Designing a minibinder against a Streptomyces acyl carrier protein

The target is an acyl carrier protein from Streptomyces, with the sequence: MIQTDTDRTDGTGGAAAQDIEAEIVEILCSILDAEPEEFTAETRVVAHEKWDSLNSLETMVAIESAFGVRLDLREYHATRTVGDLVGLVAGASGRS

The starting binder has the sequence: GPLSVAEIRRLLPEYFSEEDAELFNRQLDEREGDPPRLAAIVSFFRRLLAIVRGSPDDPAAAREFRAIKREFREFRRRAAA

Predicted starting complex, target first:
Amino acid sequence: MIQTDTDRTDGTGGAAAQDIEAEIVEILCSILDAEPEEFTAETRVVAHEKWDSLNSLETMVAIESAFGVRLDLREYHATRTVGDLVGLVAGASGRS
Amino acid sequence: GPLSVAEIRRLLPEYFSEEDAELFNRQLDEREGDPPRLAAIVSFFRRLLAIVRGSPDDPAAAREFRAIKREFREFRRRAAA
Repeated sequence: MIQTDTDRTDGTGGAAAQDIEAEIVEILCSILDAEPEEFTAETRVVAHEKWDSLNSLETMVAIESAFGVRLDLREYHATRTVGDLVGLVAGASGRS
Repeated sequence: GPLSVAEIRRLLPEYFSEEDAELFNRQLDEREGDPPRLAAIVSFFRRLLAIVRGSPDDPAAAREFRAIKREFREFRRRAAA
């Protein structure tokens, strides 16, 4: 297959973002007792039927452990979707 | 130092939704004259904060979180009744 020249960032960023997304989805499935098919980047995690204050905090702690990062609680509470969480983790990983 | 009731009230909105923070404030009010029941809530928050602010690599955190979640849901259930 002939491929066009990829630009300097999007392809690589997309692969890294997909890896982060996959791990976040695994964490969410474990904590919420849910299936991966429930989650895309657009899925509103905060609207999930099993979402509550403790599952939220447990998700944050599990993400910090899985990625070796420390998340700011205020920034974390501002996230709404899986994609927001991916962006938060990617930013924190670049700063660490 | 020891976690005071006043400090717990200040921390509630940082960790919990508005609804859960209001629930816990009512529970603190109801237990104000009952030292053993008040101590149980203080212990719950101390343990939660230790997990959230502690090392991400602590292998005991998952077990402690399950216990804390069980206690939290019991508090919510009783408050709704």

All structures, and all gains, losses and ties in binding, are computed estimates and have not been measured.

The first variant combines Y15F, L48A, F65K and F72M, and its predicted affinity is greatly reduced from the start. The model cannot place it reliably. In the starting binder, all four positions touch target leucines, and F65, on helix 4, covers the target's L54, L57, E58 and V61. Shrinking L48 and putting a charge at 65 probably weaken this largely nonpolar contact.

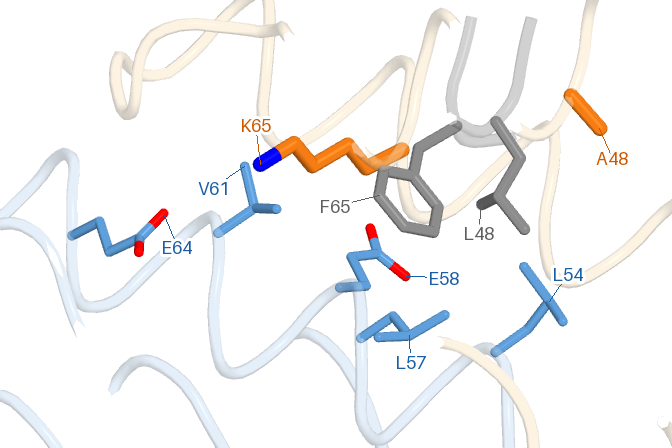
F65K and L48A are overlaid on the earlier pose near target L54, L57 and V61, with old side chains gray, new ones orange and target residues blue. The close-ups each come from a single predicted structure, whose polar contacts are dashed; only those that persist from model to model count as bonds in the text.

With E14L, F16H, L48Y and F65Y, the binder is predicted to bind far less tightly, again without a dependable pose. The binder's F16 originally rests on target S53 and L54, and its L48 on target L57. Three of the substitutions bring polar groups to these leucines, where burying them may be costly.

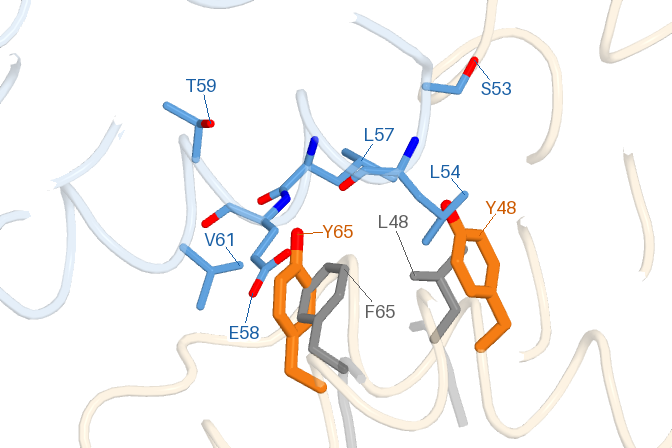
F65Y and L48Y are overlaid on the earlier pose near target L54, L57 and V61.

If E14D, V52S, S55F and R73K are applied, predicted binding goes down. The binder's D14 keeps the backbone hydrogen bond to target H77 and adds contact with L73, while its new F55 reaches target E58 and V61. However, helix 3 loses the packing of L48 on target L57, the bond from G54 to target R70 and the contact of P56 with target E64. These losses may outweigh the additions, which include a salt bridge from binder R53 to target E64.

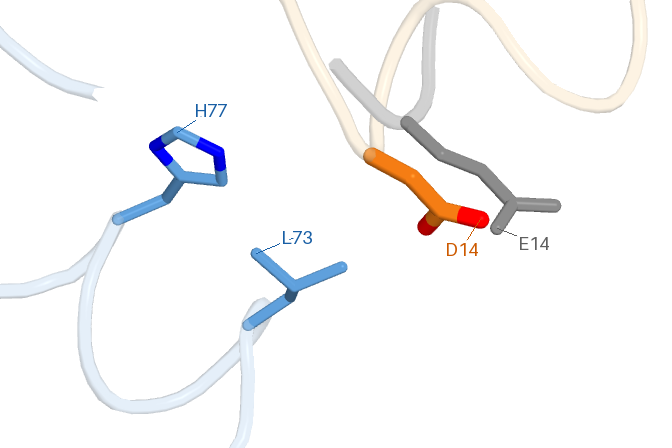
E14D is shown beside target L73 and H77.

Predicted affinity after I51Y, F65Y and F72E is sharply reduced, and no reliable pose emerges. The binder's I51 only grazes target V61, so tyrosine adds bulk at the edge of the contact. Glutamate at 72 replaces a ring lying on target L54 with a charge, probably a poor partner for leucine.

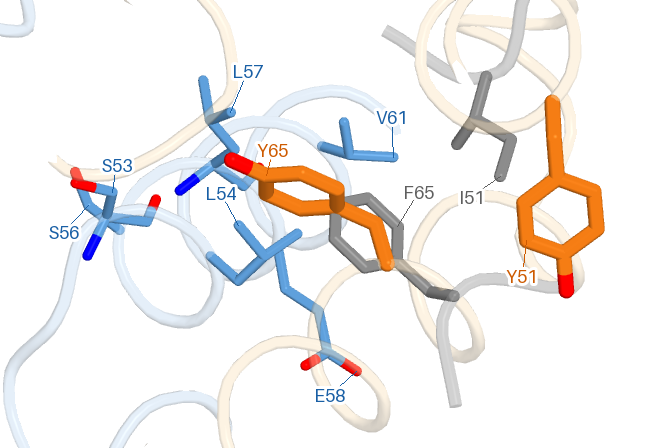
F65Y and I51Y are overlaid on the earlier pose near target L54, L57 and V61.

With F65D, I68L and F72L, the binder appears in the model to bind much less tightly, and its position is uncertain. Helix 4 gives up both rings that meet target L54. Aspartate at 65 could also repel target E58, while the change at 68 is conservative and involves only a marginal contact.

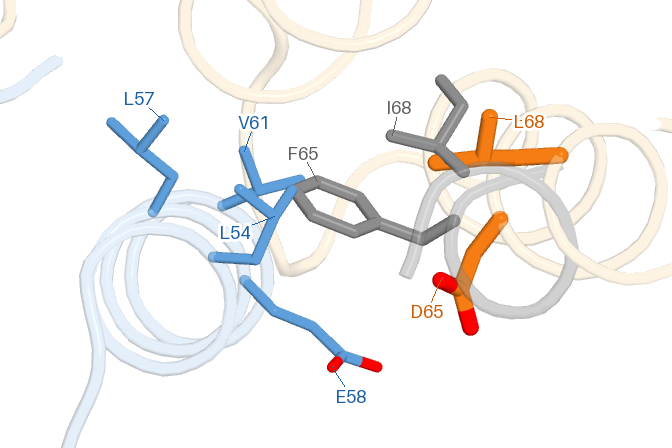
F65D and I68L are overlaid on the earlier pose near target L54, L57 and E58.

Applying E14L, Y15F, F65Y and R73Q makes predicted binding fall steeply. Here there is a pose to inspect. The binder's F15 still lies on target L57 and L73, and its L14 gains contact with target L73 and R74. But Y65 holds only target L54 and E58, giving up L57 and V61, and binder F16 leaves target L54. The added hydroxyl at 65 may keep the ring from seating, though it is only one of four changes.

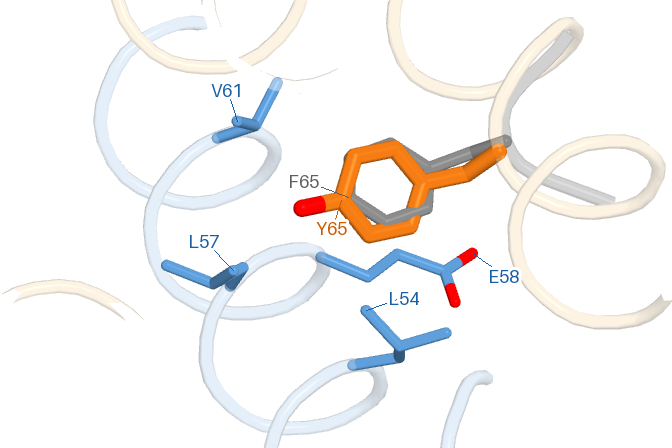
F65Y is shown with target L54, L57, E58 and V61.

Expected affinity after E14V, G54D, K69Q and R73K is much lower, with no trustworthy pose. In the starting binder, K69 lies along target L54 and E58, hydrogen-bonds to N55 and forms a salt bridge with E58. Glutamine cannot supply that charge. Replacing binder G54 may also disturb its backbone bond to target R70.

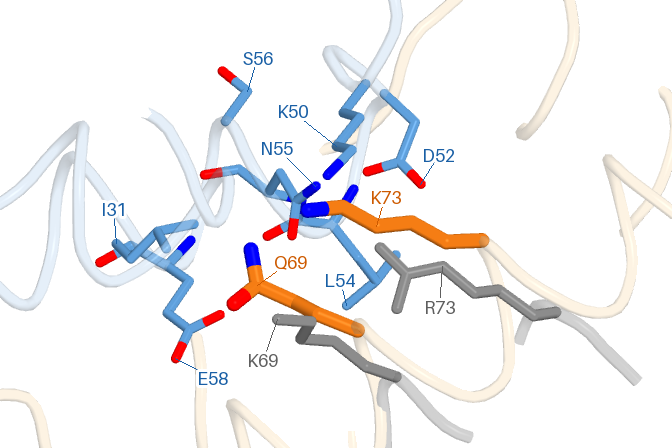
K69Q and R73K are overlaid on the earlier pose near target L54, N55 and E58.

With A50R, V52I, G54A and P56R, the binder is predicted to bind less tightly. Its I52 gains packing on target L57, and R50 makes no lasting contact. The backbone bonds from binder 54 to target R70 and from binder E14 to target H77 disappear. The new R56 touches target E64 but also sits against target R70, where like charges may repel.

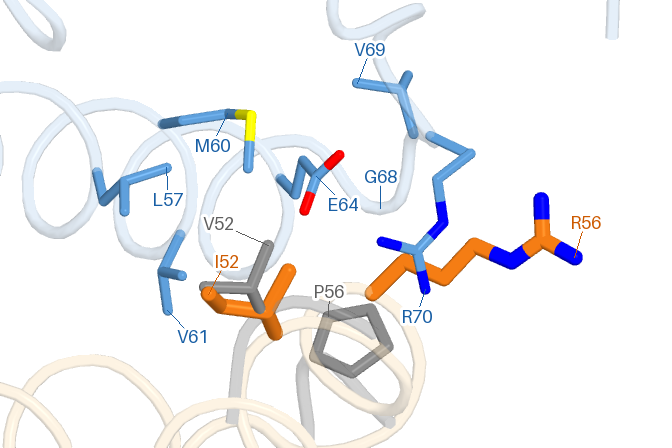
P56R and V52I are shown near target L57, E64 and R70.

If E14D, S17H, S55T and K69E are applied, binding is expected to drop heavily, and the model settles on no pose. Reversing the charge at binder 69 would turn the salt bridge with target E58 into repulsion. Histidine at loop position 17 might also upset the backbone bond to target S53.

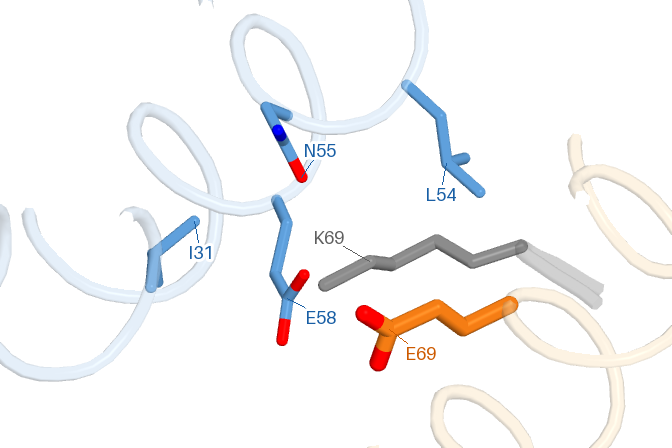
K69E is shown near target L54, N55 and E58.

Predicted affinity after S17L, P56A and F72W is improved. The binder's L17 keeps the backbone bond to target S53 and adds packing on D52 and S53. Its W72 stays on target L54, now with a larger ring. Binder A56 lies on target V61 and S65, where proline met E64 and S65, and binder D57 gains a hydrogen bond to target S65, although G54 loses its bond to target R70. The gain cannot be assigned to one substitution. All three carry forward, and this variant replaces the start as the running best.

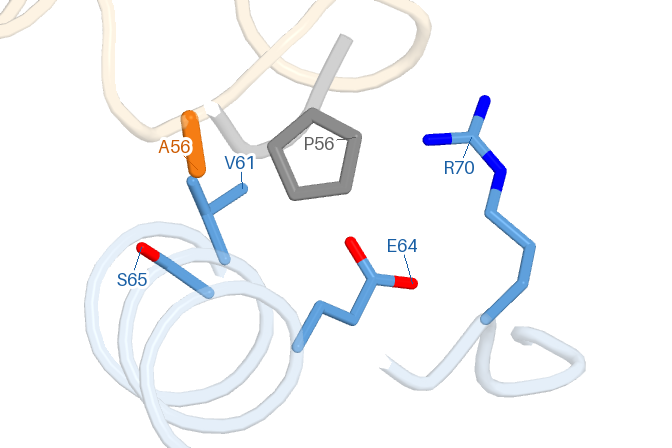
P56A is shown with target V61, E64, S65 and R70.

With F16H, D20N, L48Y and V52K, predicted binding is far weaker than for the running best, and the pose is unresolved. Before these changes, binder L48 and V52 both meet target L57, and binder D20 hydrogen-bonds to the side chain and backbone of target S53. Lysine and tyrosine probably suit the leucine poorly, and asparagine is a weaker acceptor than aspartate.

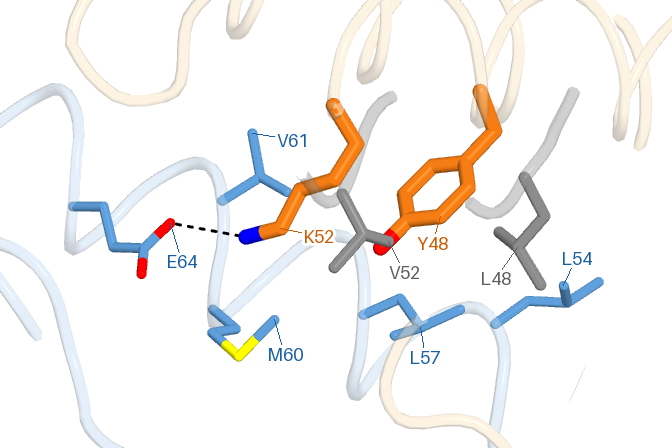
V52K and L48Y are shown near target L54, L57 and V61.

Applying D20R, A56D, D57G and F65A sends predicted binding far down, leaving no credible pose. Arginine cannot accept the hydrogen bonds that binder D20 takes from target S53. Glycine removes the side chain at 57, a position bonded to target S65, and alanine strips away the ring covering target L57 and V61. Any of these could contribute.

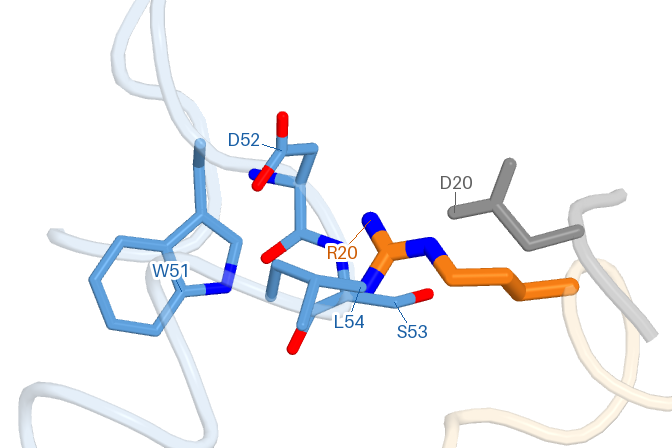
D20R is overlaid on the earlier pose near target D52, S53 and L54.

Computed affinity after L17N, R46E, A62P and R76K is higher. The binder's N17 keeps the backbone bond to target S53 and trades leucine's packing for another hydrogen bond to it. Binder P62, early in helix 4, now meets target V61, A62 and S65, where alanine made no steady contact. Binder S55 gains packing on target V61 and a hydrogen bond to E64, and binder A56 shifts to target V69. Together these seem to outweigh the loss of binder R76's salt bridge to target D52 and of L48 and V52 packing on target L57. Binder 46 stays clear of the target. All four substitutions carry forward into the new running best.

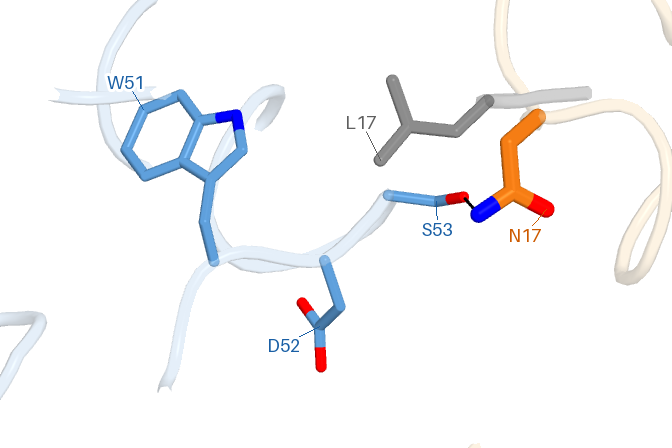
L17N is shown beside target W51, D52 and S53.

With D20L, A61V, K69S and R73I, the binder is modelled as binding much less tightly and cannot be placed with confidence. Leucine at 20 cannot hydrogen-bond to target S53 through its side chain, and serine at 69 has neither the reach nor the charge to pair with target E58. These seem likelier causes than the changes at binder 61 and 73, which only brush the target.

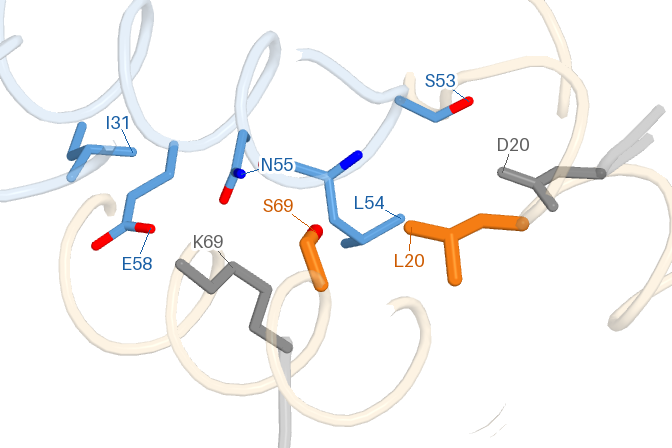
K69S and D20L are overlaid on the earlier pose near target S53, N55 and E58.

If E14I, L48M, R53K and R73K are applied, predicted binding stays about flat. The binder's I14 and K53 keep their bonds to target H77 and R70, consistent with those bonds using the backbone. I14 adds packing on target L73 and M48 on target L57, while binder P62 loses target V61. The changes may cancel or simply matter little, and the running best stands.

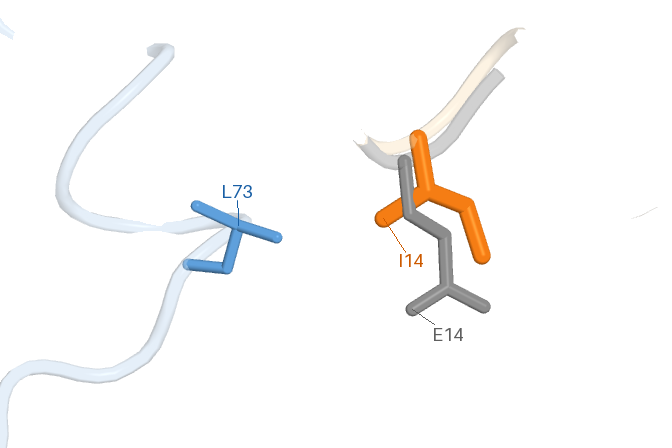
E14I is shown beside target L73.

Predicted affinity after I51T, R53E and F65M is reduced. The binder's T51 still grazes target V61, and its E53 keeps the backbone bond to target R70. M65 retains target L57, E58 and V61 but not L54, suggesting that methionine replaces the ring only in part. Binder L48 regains target L57, but D58 loses its backbone bond to target S65 and P62 loses target A62.

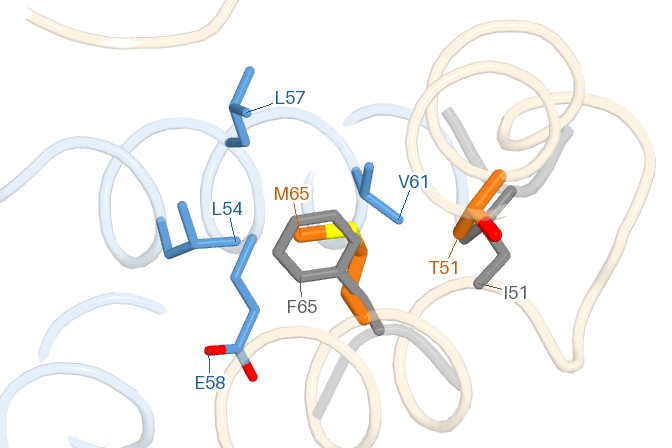
F65M and I51T are shown with target L54, L57, E58 and V61.

The best design overall carries S17N, R46E, P56A, A62P, F72W and R76K. It has a confidently modelled interface and is predicted to bind far better than the start. Its sequence is: GPLSVAEIRRLLPEYFNEEDAELFNRQLDEREGDPPRLAAIVSFFERLLAIVRGSADDPAAPREFRAIKREWREFKRRAAA

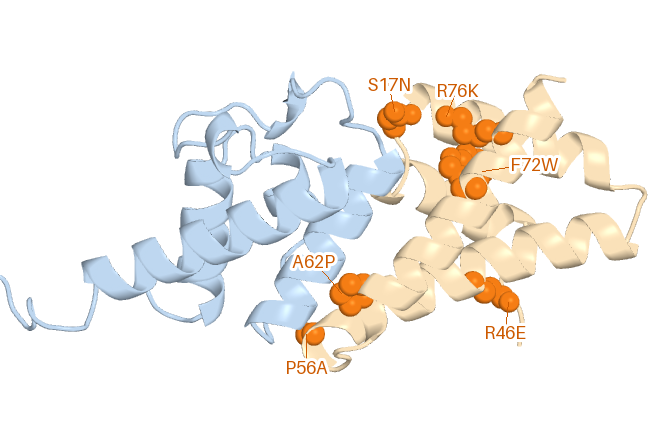
The final complex is shown with the target pale blue, the binder pale orange and side chains that differ from the start as orange spheres.

The predictions favor a binder that covers the target's L54, L57 and V61 with nonpolar side chains, although every variant bundles substitutions, so each position's role is an inference. Phenylalanine at binder 65 is central: every variant replacing it fares worse, even with tyrosine or methionine. Aromatic residues support it, with binder F16 and W72 on target L54 and Y15 on target L57 and L73.

Around that patch, the predictions favor lysine at binder 69 for target E58 and N55, and aspartate at 20 with asparagine at 17 for target S53. On the other side, small S55 and A56 and a proline at 62 suit the target surface from V61 to V69. Binder 14 and 53 bond through the backbone and look more tolerant. The changes to avoid are polar or charged groups against the target's leucines, tyrosine at binder 48, like charges beside target E58 or R70, and loss of binder D20 or K69.